Fitting a minibinder to an archaeal DUF5678 protein

A greasy patch with charges around it poses a chemical problem: a binder has to cover the hydrophobic side chains without stranding the polar groups among them. The target here, a DUF5678 domain-containing protein from Archaea (possibly just one domain of it), offers such a surface, spread over helices, strands and loops. The binder is a helical minibinder of 90 residues. All structures and binding effects below are computed, and none has been tested by experiment.

Target sequence: MASASMAMDAHRWLIDHPKEASEYQGRWVAVSGTGIELAAGSLSEIIKEKGAKNFLITKIPLLKEIEEVLY

Starting binder: MSSSSSKKEIIRVAKREYKAIFEKFIKKIKKKDEESPEELEKILRQFERLMENFLVVFSEEDDDEEFYIYQSEAIKFVFFAKNLYLKAKR

The two are predicted to dock like this:
Amino acid sequence: MASASMAMDAHRWLIDHPKEASEYQGRWVAVSGTGIELAAGSLSEIIKEKGAKNFLITKIPLLKEIEEVLY
Amino acid sequence: MSSSSSKKEIIRVAKREYKAIFEKFIKKIKKKDEESPEELEKILRQFERLMENFLVVFSEEDDDEEFYIYQSEAIKFVFFAKNLYLKAKR
């Protein structure tokens, strides 16, 4: 599991770099304070990666989902 | 009751708060001529603070796949708000 400090730093990186994050849309990622460290196609896959649980694990939403909220 | 069950209740309440703030944000984005950029930024920071509190509560305690799914849903709202803000700012 990520420490609170790591999780907060990773969250900040993620929202400040939407273009880079969008390259992983629809995928699960492990994020650090400096960027995306790992990526996988499913939650089951990414939590099995060595060291992944030291980072913020989340799924990057599809851009289509963002546009649907407006309409 | 187990700690997992208690965390699910906390997550459910947090998701309801995120949804309420997100809907408020959407209403203001749709009426951006009536709201200053500073007001929209204040709401975006409310999302960021709620996410920080959520991460602090859950970052060290849970290895449950269901927790990661709930966390990803909360982060989705922050992503949506940020992207909509950037589009409206243009």
């Amino acid at each position: 599991m990520a420490s609170a400090s790591m999780a907060m730093d990773a969250h900040r990186w993620l929202i400040d770099h939407p273009k880079e994050a969008s390259e992983y849309q629809g995928r699960w990622v492990a994020v650090s304070g400096t960027g995306i460290e790992l990526a996988a196609g499913s939650l089951s896959e990414i939590i099995k990666e060595k060291g992944a649980k030291n980072f913020l694990i989340t799924k990057i939403p599809l851009l289509k989902e963002i546009e649907e909220v407006l309409y | 009751m187990s700690s997992s069950s208690s965390k699910k209740e906390i997550i459910r309440v947090a998701k309801r708060e995120y949804k309420a703030i997100f809907e408020k944000f959407i209403k203001k984005i749709k009426k951006k001529d009536e709201e200053s950029p500073e007001e929209l930024e204040k709401i975006l920071r409310q999302f960021e603070r709620l996410m920080e509190n959520f991460l602090v509560v859950f970052s060290e305690e849970d290895d449950d796949e269901e927790f990661y799914i709930y966390q990803s849903e909360a982060i989705k709202f922050v992503f949506f708000a940020k992207n909509l803000y950037l589009k409206a700012k243009r």

The binder's third helix lies across the target's strands, its second meets the target's N-terminal helix, and its first reaches the target's C-terminal tail. Each candidate is an edit to the working design, the best one found so far, and is judged against it.

The first candidate is Y68F, in the third helix, where the tyrosine rests against the target's L43, I47 and I57. With this edit, the predicted affinity falls. Phenylalanine keeps L43 and I57 but loses I47, and the binder's D63 draws back from the target's K53. The hydroxyl may help seat the ring, even among hydrophobic neighbors.

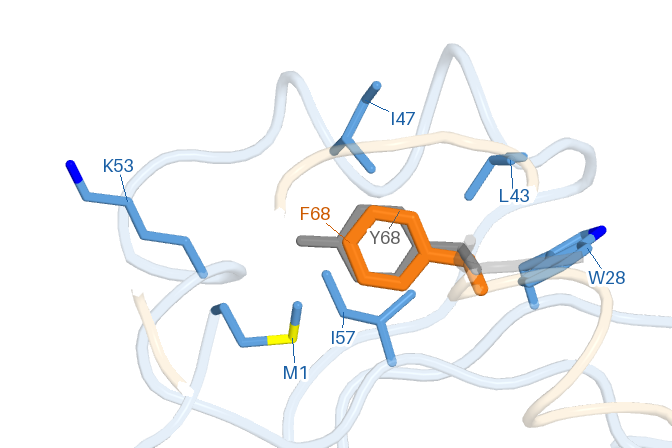
Y68F near the target's L43, I47, K53 and I57, with the old side chain in gray, the new one in orange and target residues in blue. The close-ups each come from a single predicted structure, whose polar contacts are dashed; the text goes by what most predictions agree on, which may be fewer bonds.

V56E changes a second-helix valine that only grazes the target's A4. The computed verdict is destabilizing for binding. The modeled complex has no reliable pose, so the glutamate's contacts cannot be read and the cause stays uncertain.

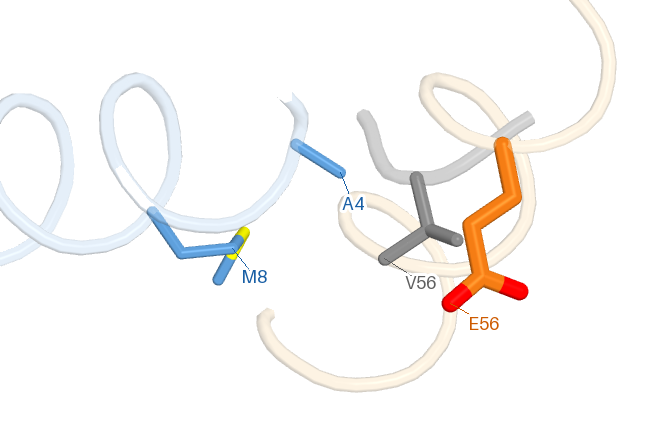
V56E with the target's A4 and M8.

One turn back, E52Q edits a glutamate lying against the target's M8. Set against the working design, this variant is predicted to be a weaker binder. Glutamine touches M8 just as glutamate does, so the contacts do not explain the loss.

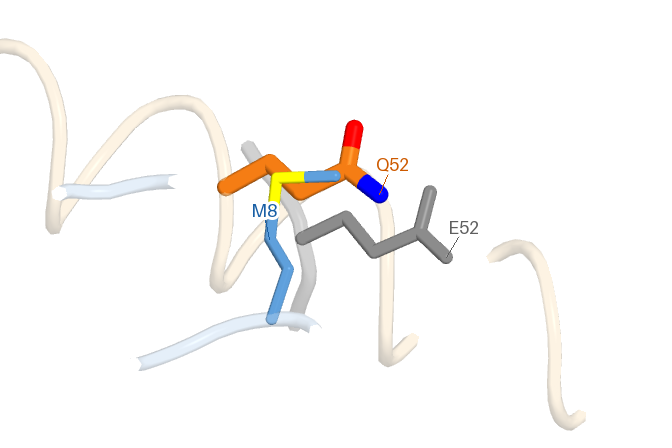
E52Q beside the target's M8.

V78S alters a third-helix valine that leans on the target's H11. The edit probably improves binding, according to the model, and it enters the working design. Serine hydrogen-bonds to H11 and touches both H11 and I15. The second helix adjusts too: the binder's E41 forms a salt bridge with the target's R12, L44 reaches the target's I15, and E48 moves from I15 to the target's M8. A small hydroxyl-bearing side chain seems to suit the polar histidine better than a branched hydrocarbon does.

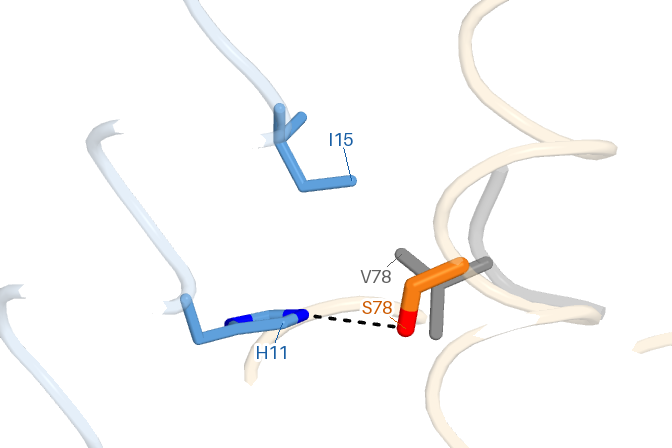
V78S with the target's H11 and I15.

S78A removes the hydroxyl from that serine, which bonds to the target's H11 and touches I15. What this does to predicted binding is reduce it sharply. Alanine retains only I15, and the binder's E41 and L44 let go of the target's R12 and I15. A salt bridge from the binder's K82 to the target's D16 does not make up for it. Small size alone is evidently not enough, which points to the hydrogen bond.

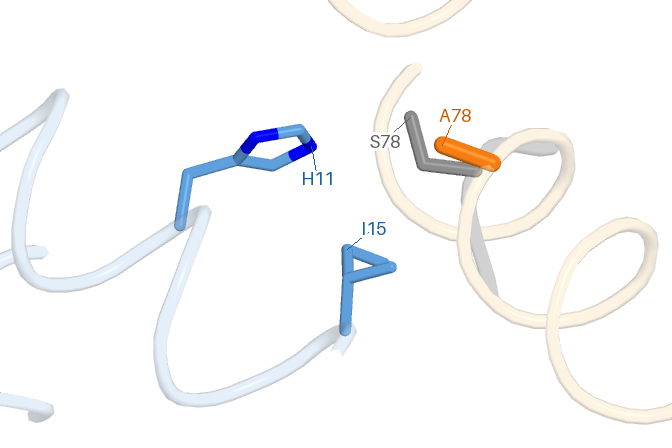
S78A with the target's H11 and I15.

F67L changes a third-helix phenylalanine that sits against the target's M1. The model estimates that binding is about unchanged, and the edit is not kept. Leucine hardly reaches M1, while the second helix trades contacts around the target's R12, I15 and M8 for others at S3, A4 and H11. Covering the target's first residue appears to be worth little.

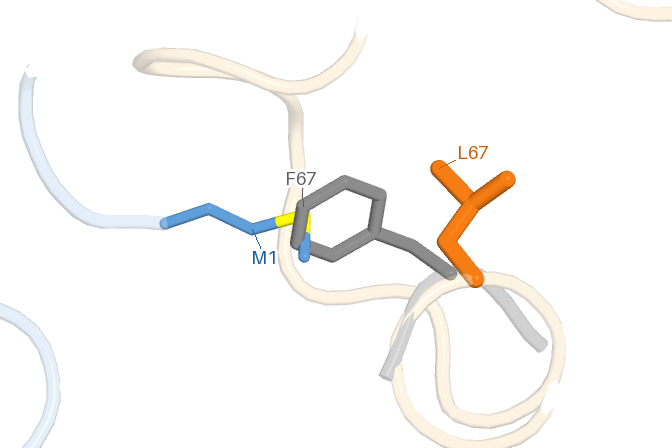
F67L beside the target's M1.

Farther along the third helix, N83Y replaces an asparagine touching the target's I66. With this edit, the predicted affinity stays about where it was, so asparagine remains. The ring adds the target's L63, and the binder's F77 reaches the target's V69, but the binder's L84 loses the target's L70. The gains and losses may simply cancel.

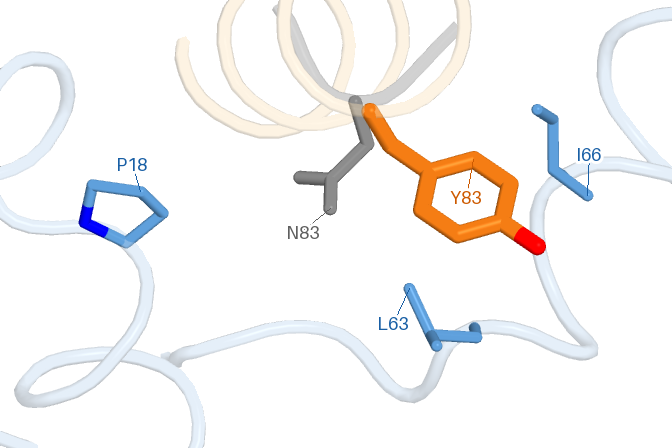
N83Y near the target's P18, L63 and I66.

F79Y edits the binder ring nestled among the target's A21, I60 and P61. The computed verdict is neutral, and the working design stands. Tyrosine keeps those neighbors, adds P18, and hydrogen-bonds to the backbone of P18 and S22. Elsewhere the binder gains the K82 salt bridge, but loses the one from E41 along with S78's contact with the target's I15. The hydroxyl fits, though its new bonds may only repay the cost of taking it out of water.

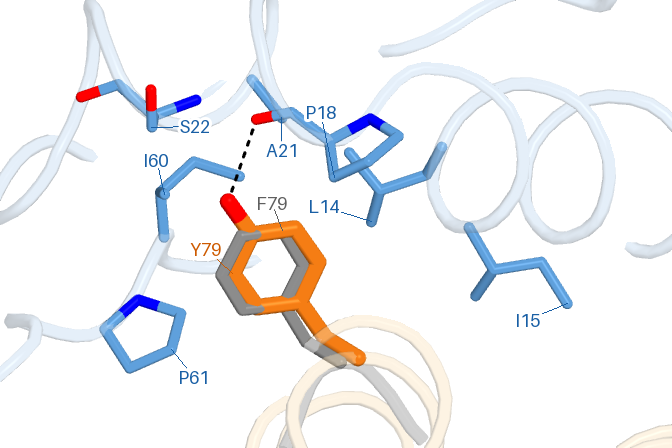
F79Y among the target's P18, A21, S22, I60 and P61.

S78G returns to the serine that meets the target's H11 and I15. Compared with the working design, this variant is expected to bind more weakly. Glycine cannot bond to H11 through a side chain and only brushes I15, which again suggests that the hydroxyl matters. The contacts leave it unclear why glycine costs less than alanine.

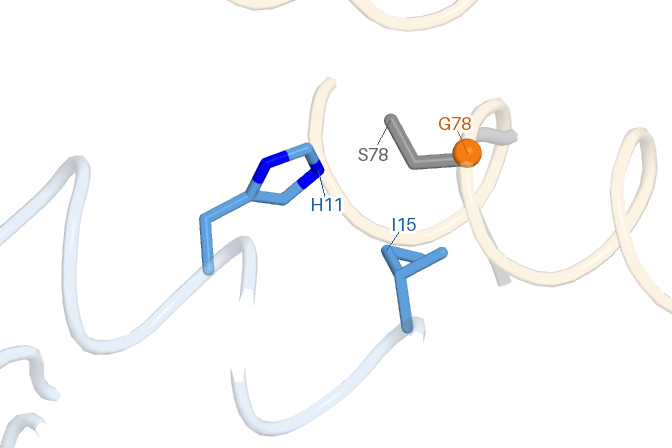
S78G with the target's H11 and I15.

S72L changes a third-helix serine set against W28 and T58 on the target's strands. In the model, this probably impairs binding, and by a large margin. Leucine touches W28 and K59 but loses T58. Contacts shift well beyond the edit: the binder's F79 picks up the target's P18 and I66, while S78 loses the target's I15 and E41 its salt bridge. The likely trouble is bulk, with the larger side chain pushing the helix out of its close fit.

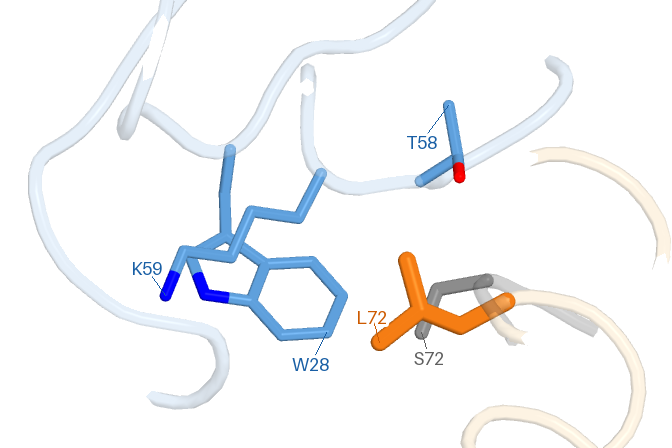
S72L against the target's W28, T58 and K59.

F79T revisits the phenylalanine among the target's A21, I60 and P61. Its predicted effect is to reduce binding. Threonine reaches only P61. Since tyrosine is tolerated here and threonine is not, the pocket seems to need something as large as an aromatic ring to fill it.

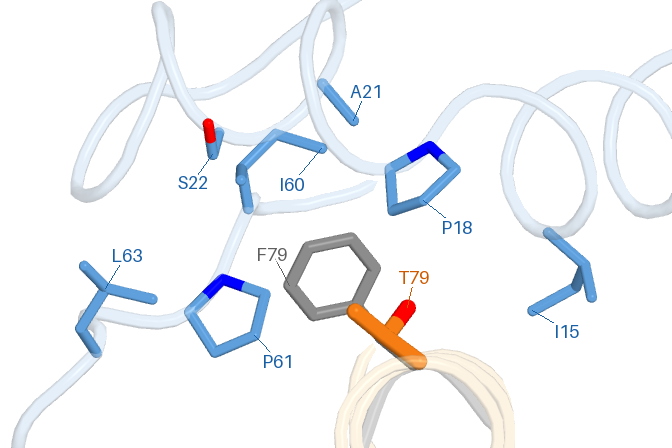
F79T near the target's A21, I60 and P61.

Q71M replaces a third-helix glutamine that touches the target's L56 and hydrogen-bonds to the backbone of I57. The model estimates no real change in binding, and glutamine stays. Methionine gives up the bond and makes only glancing contact with L56 and T58. That bond may be worth little more than the bonds to water it replaces.

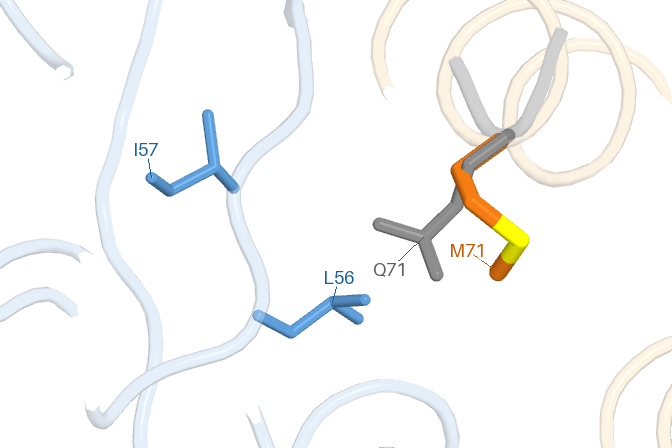
Q71M beside the target's L56 and I57.

In the second helix, R45M edits an arginine at the very edge of the target's R12. With this edit, the predicted affinity holds roughly level, and it is not carried forward. Methionine is just as marginal a neighbor. Removing a positive charge near another might seem useful, but these side chains are probably too loosely associated for it to matter.

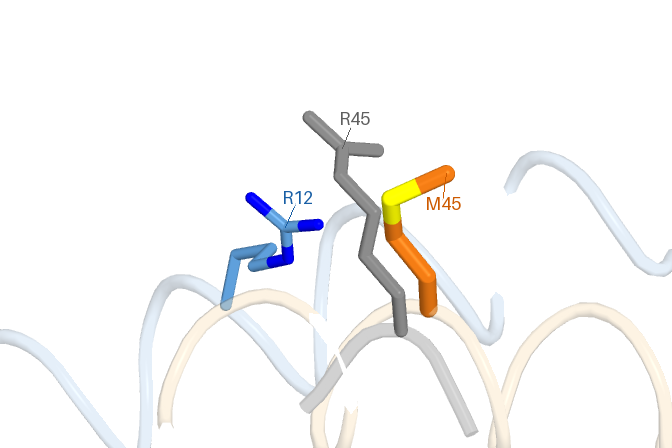
R45M near the target's R12.

E48R reverses the charge of a second-helix glutamate that lies on the target's M8 and forms a salt bridge with R12. The computed verdict is unfavorable for binding. Arginine scarcely meets M8, its position no longer pairs with R12, and the binder's E41 loses its bridge to R12 as well. Here, repulsion between like charges is a plausible cause.

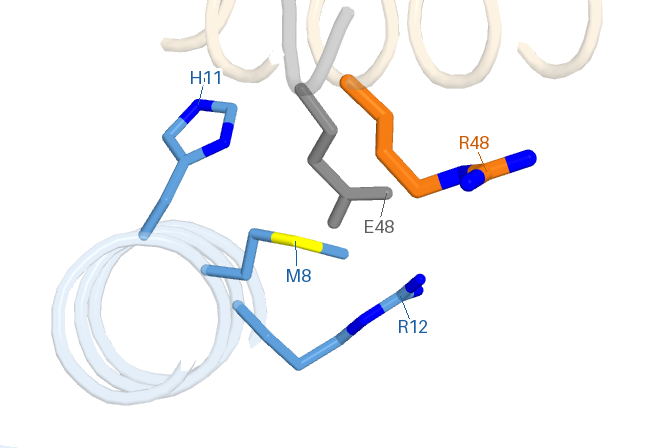
E48R with the target's M8, H11 and R12.

K76Y changes a third-helix lysine that rests on the target's P61 and forms a salt bridge with the target's E65. Next to the working design, this variant is predicted to be the weaker binder. Tyrosine touches both residues but offers the glutamate no countercharge. Contact alone apparently cannot replace the charge pairing.

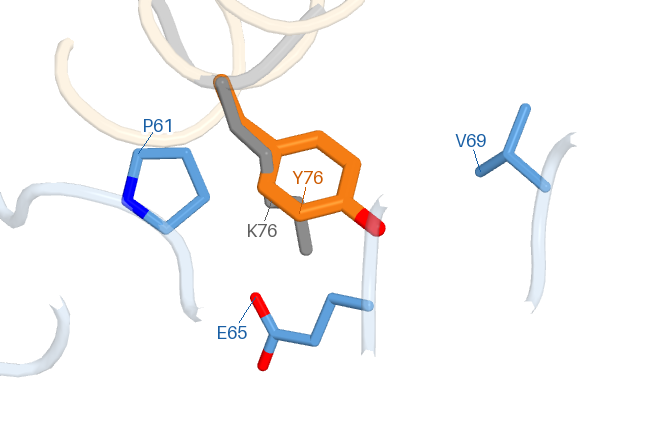
K76Y near the target's P61, E65 and V69.

F47E replaces a second-helix phenylalanine that lies against the target's H11. The modeling suggests that this probably impairs binding. Glutamate finds no lasting contact with the target, and the binder's E41, L44 and E48 lose their respective contacts with the target's R12, I15 and M8. The ring may help hold this stretch of helix in place.

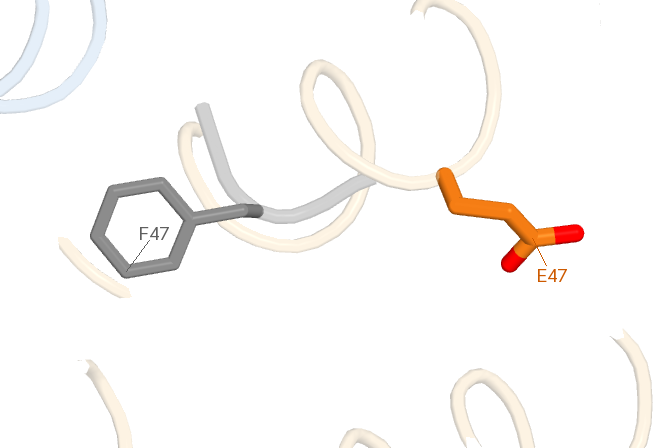
F47E, with the old binder laid onto the new pose and no target residue close enough to be drawn.

F80K edits a third-helix phenylalanine in contact with the target's P61, E65, I66 and V69. What it does to predicted binding is improve it, and the edit joins the working design. Lysine keeps I66 and hydrogen-bonds to the backbone of the target's E68. The binder's K19 now meets the target's Y71, while the binder's L84 leaves L70. Lysine's hydrocarbon stem can plausibly cover the isoleucine while its charged tip suits this acidic stretch, although no salt bridge from it is seen.

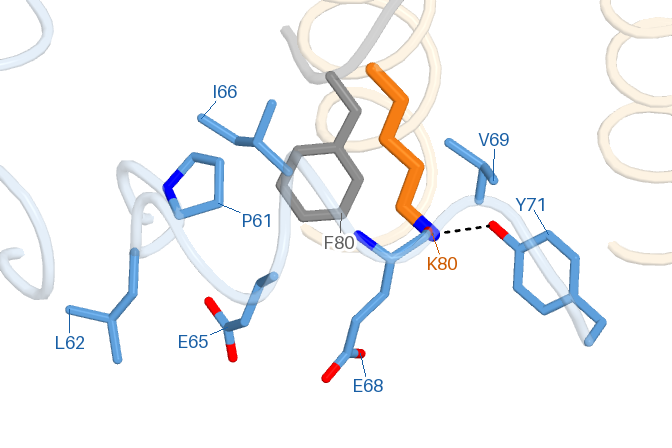
F80K among the target's P61, E65, I66, E68, V69 and Y71.

The best design overall carries V78S+F80K. It is predicted to bind far better than the starting binder, and its interface is modeled with confidence.

Final binder: MSSSSSKKEIIRVAKREYKAIFEKFIKKIKKKDEESPEELEKILRQFERLMENFLVVFSEEDDDEEFYIYQSEAIKFSFKAKNLYLKAKR

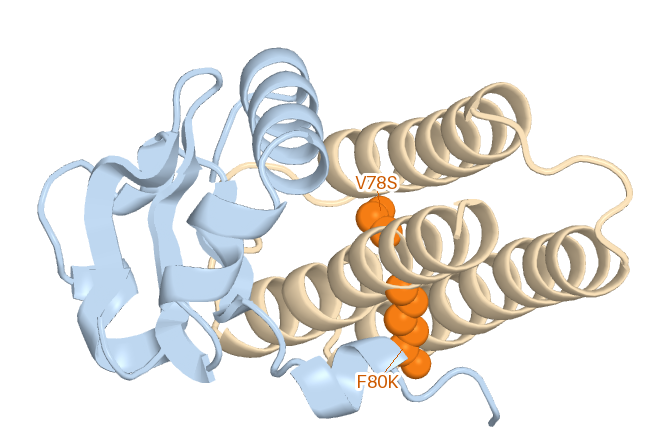
The final complex, with the target in pale blue, the binder in pale orange and the side chains changed from the start as orange spheres.

For this target, the predictions favor a third helix with distinct chemistry at each step. They prefer tyrosine at binder position 68, against the target's L43, I47 and I57, and a small residue at 72, against W28 and T58. Position 79 does best with an aromatic ring near the target's A21 and P61. Position 78 favors serine, hydrogen-bonded to the target's H11, and positions 76 and 80 favor lysines toward the target's acidic C-terminal region. On the second helix, the predictions support keeping F47, V56 and E52, along with E48 facing the target's R12. The swaps tried at binder positions 45, 67, 71 and 83 make little predicted difference.

The things to avoid, by the same predictions, are bulk at 72 and loss of the hydroxyl at 78 above all, followed by a small residue at 79, a positive charge at 48, loss of the charge at 76, and glutamate at 47 or 56. Both edits that are kept replace a hydrophobic residue with a polar one that finds a specific hydrogen-bond partner on the target.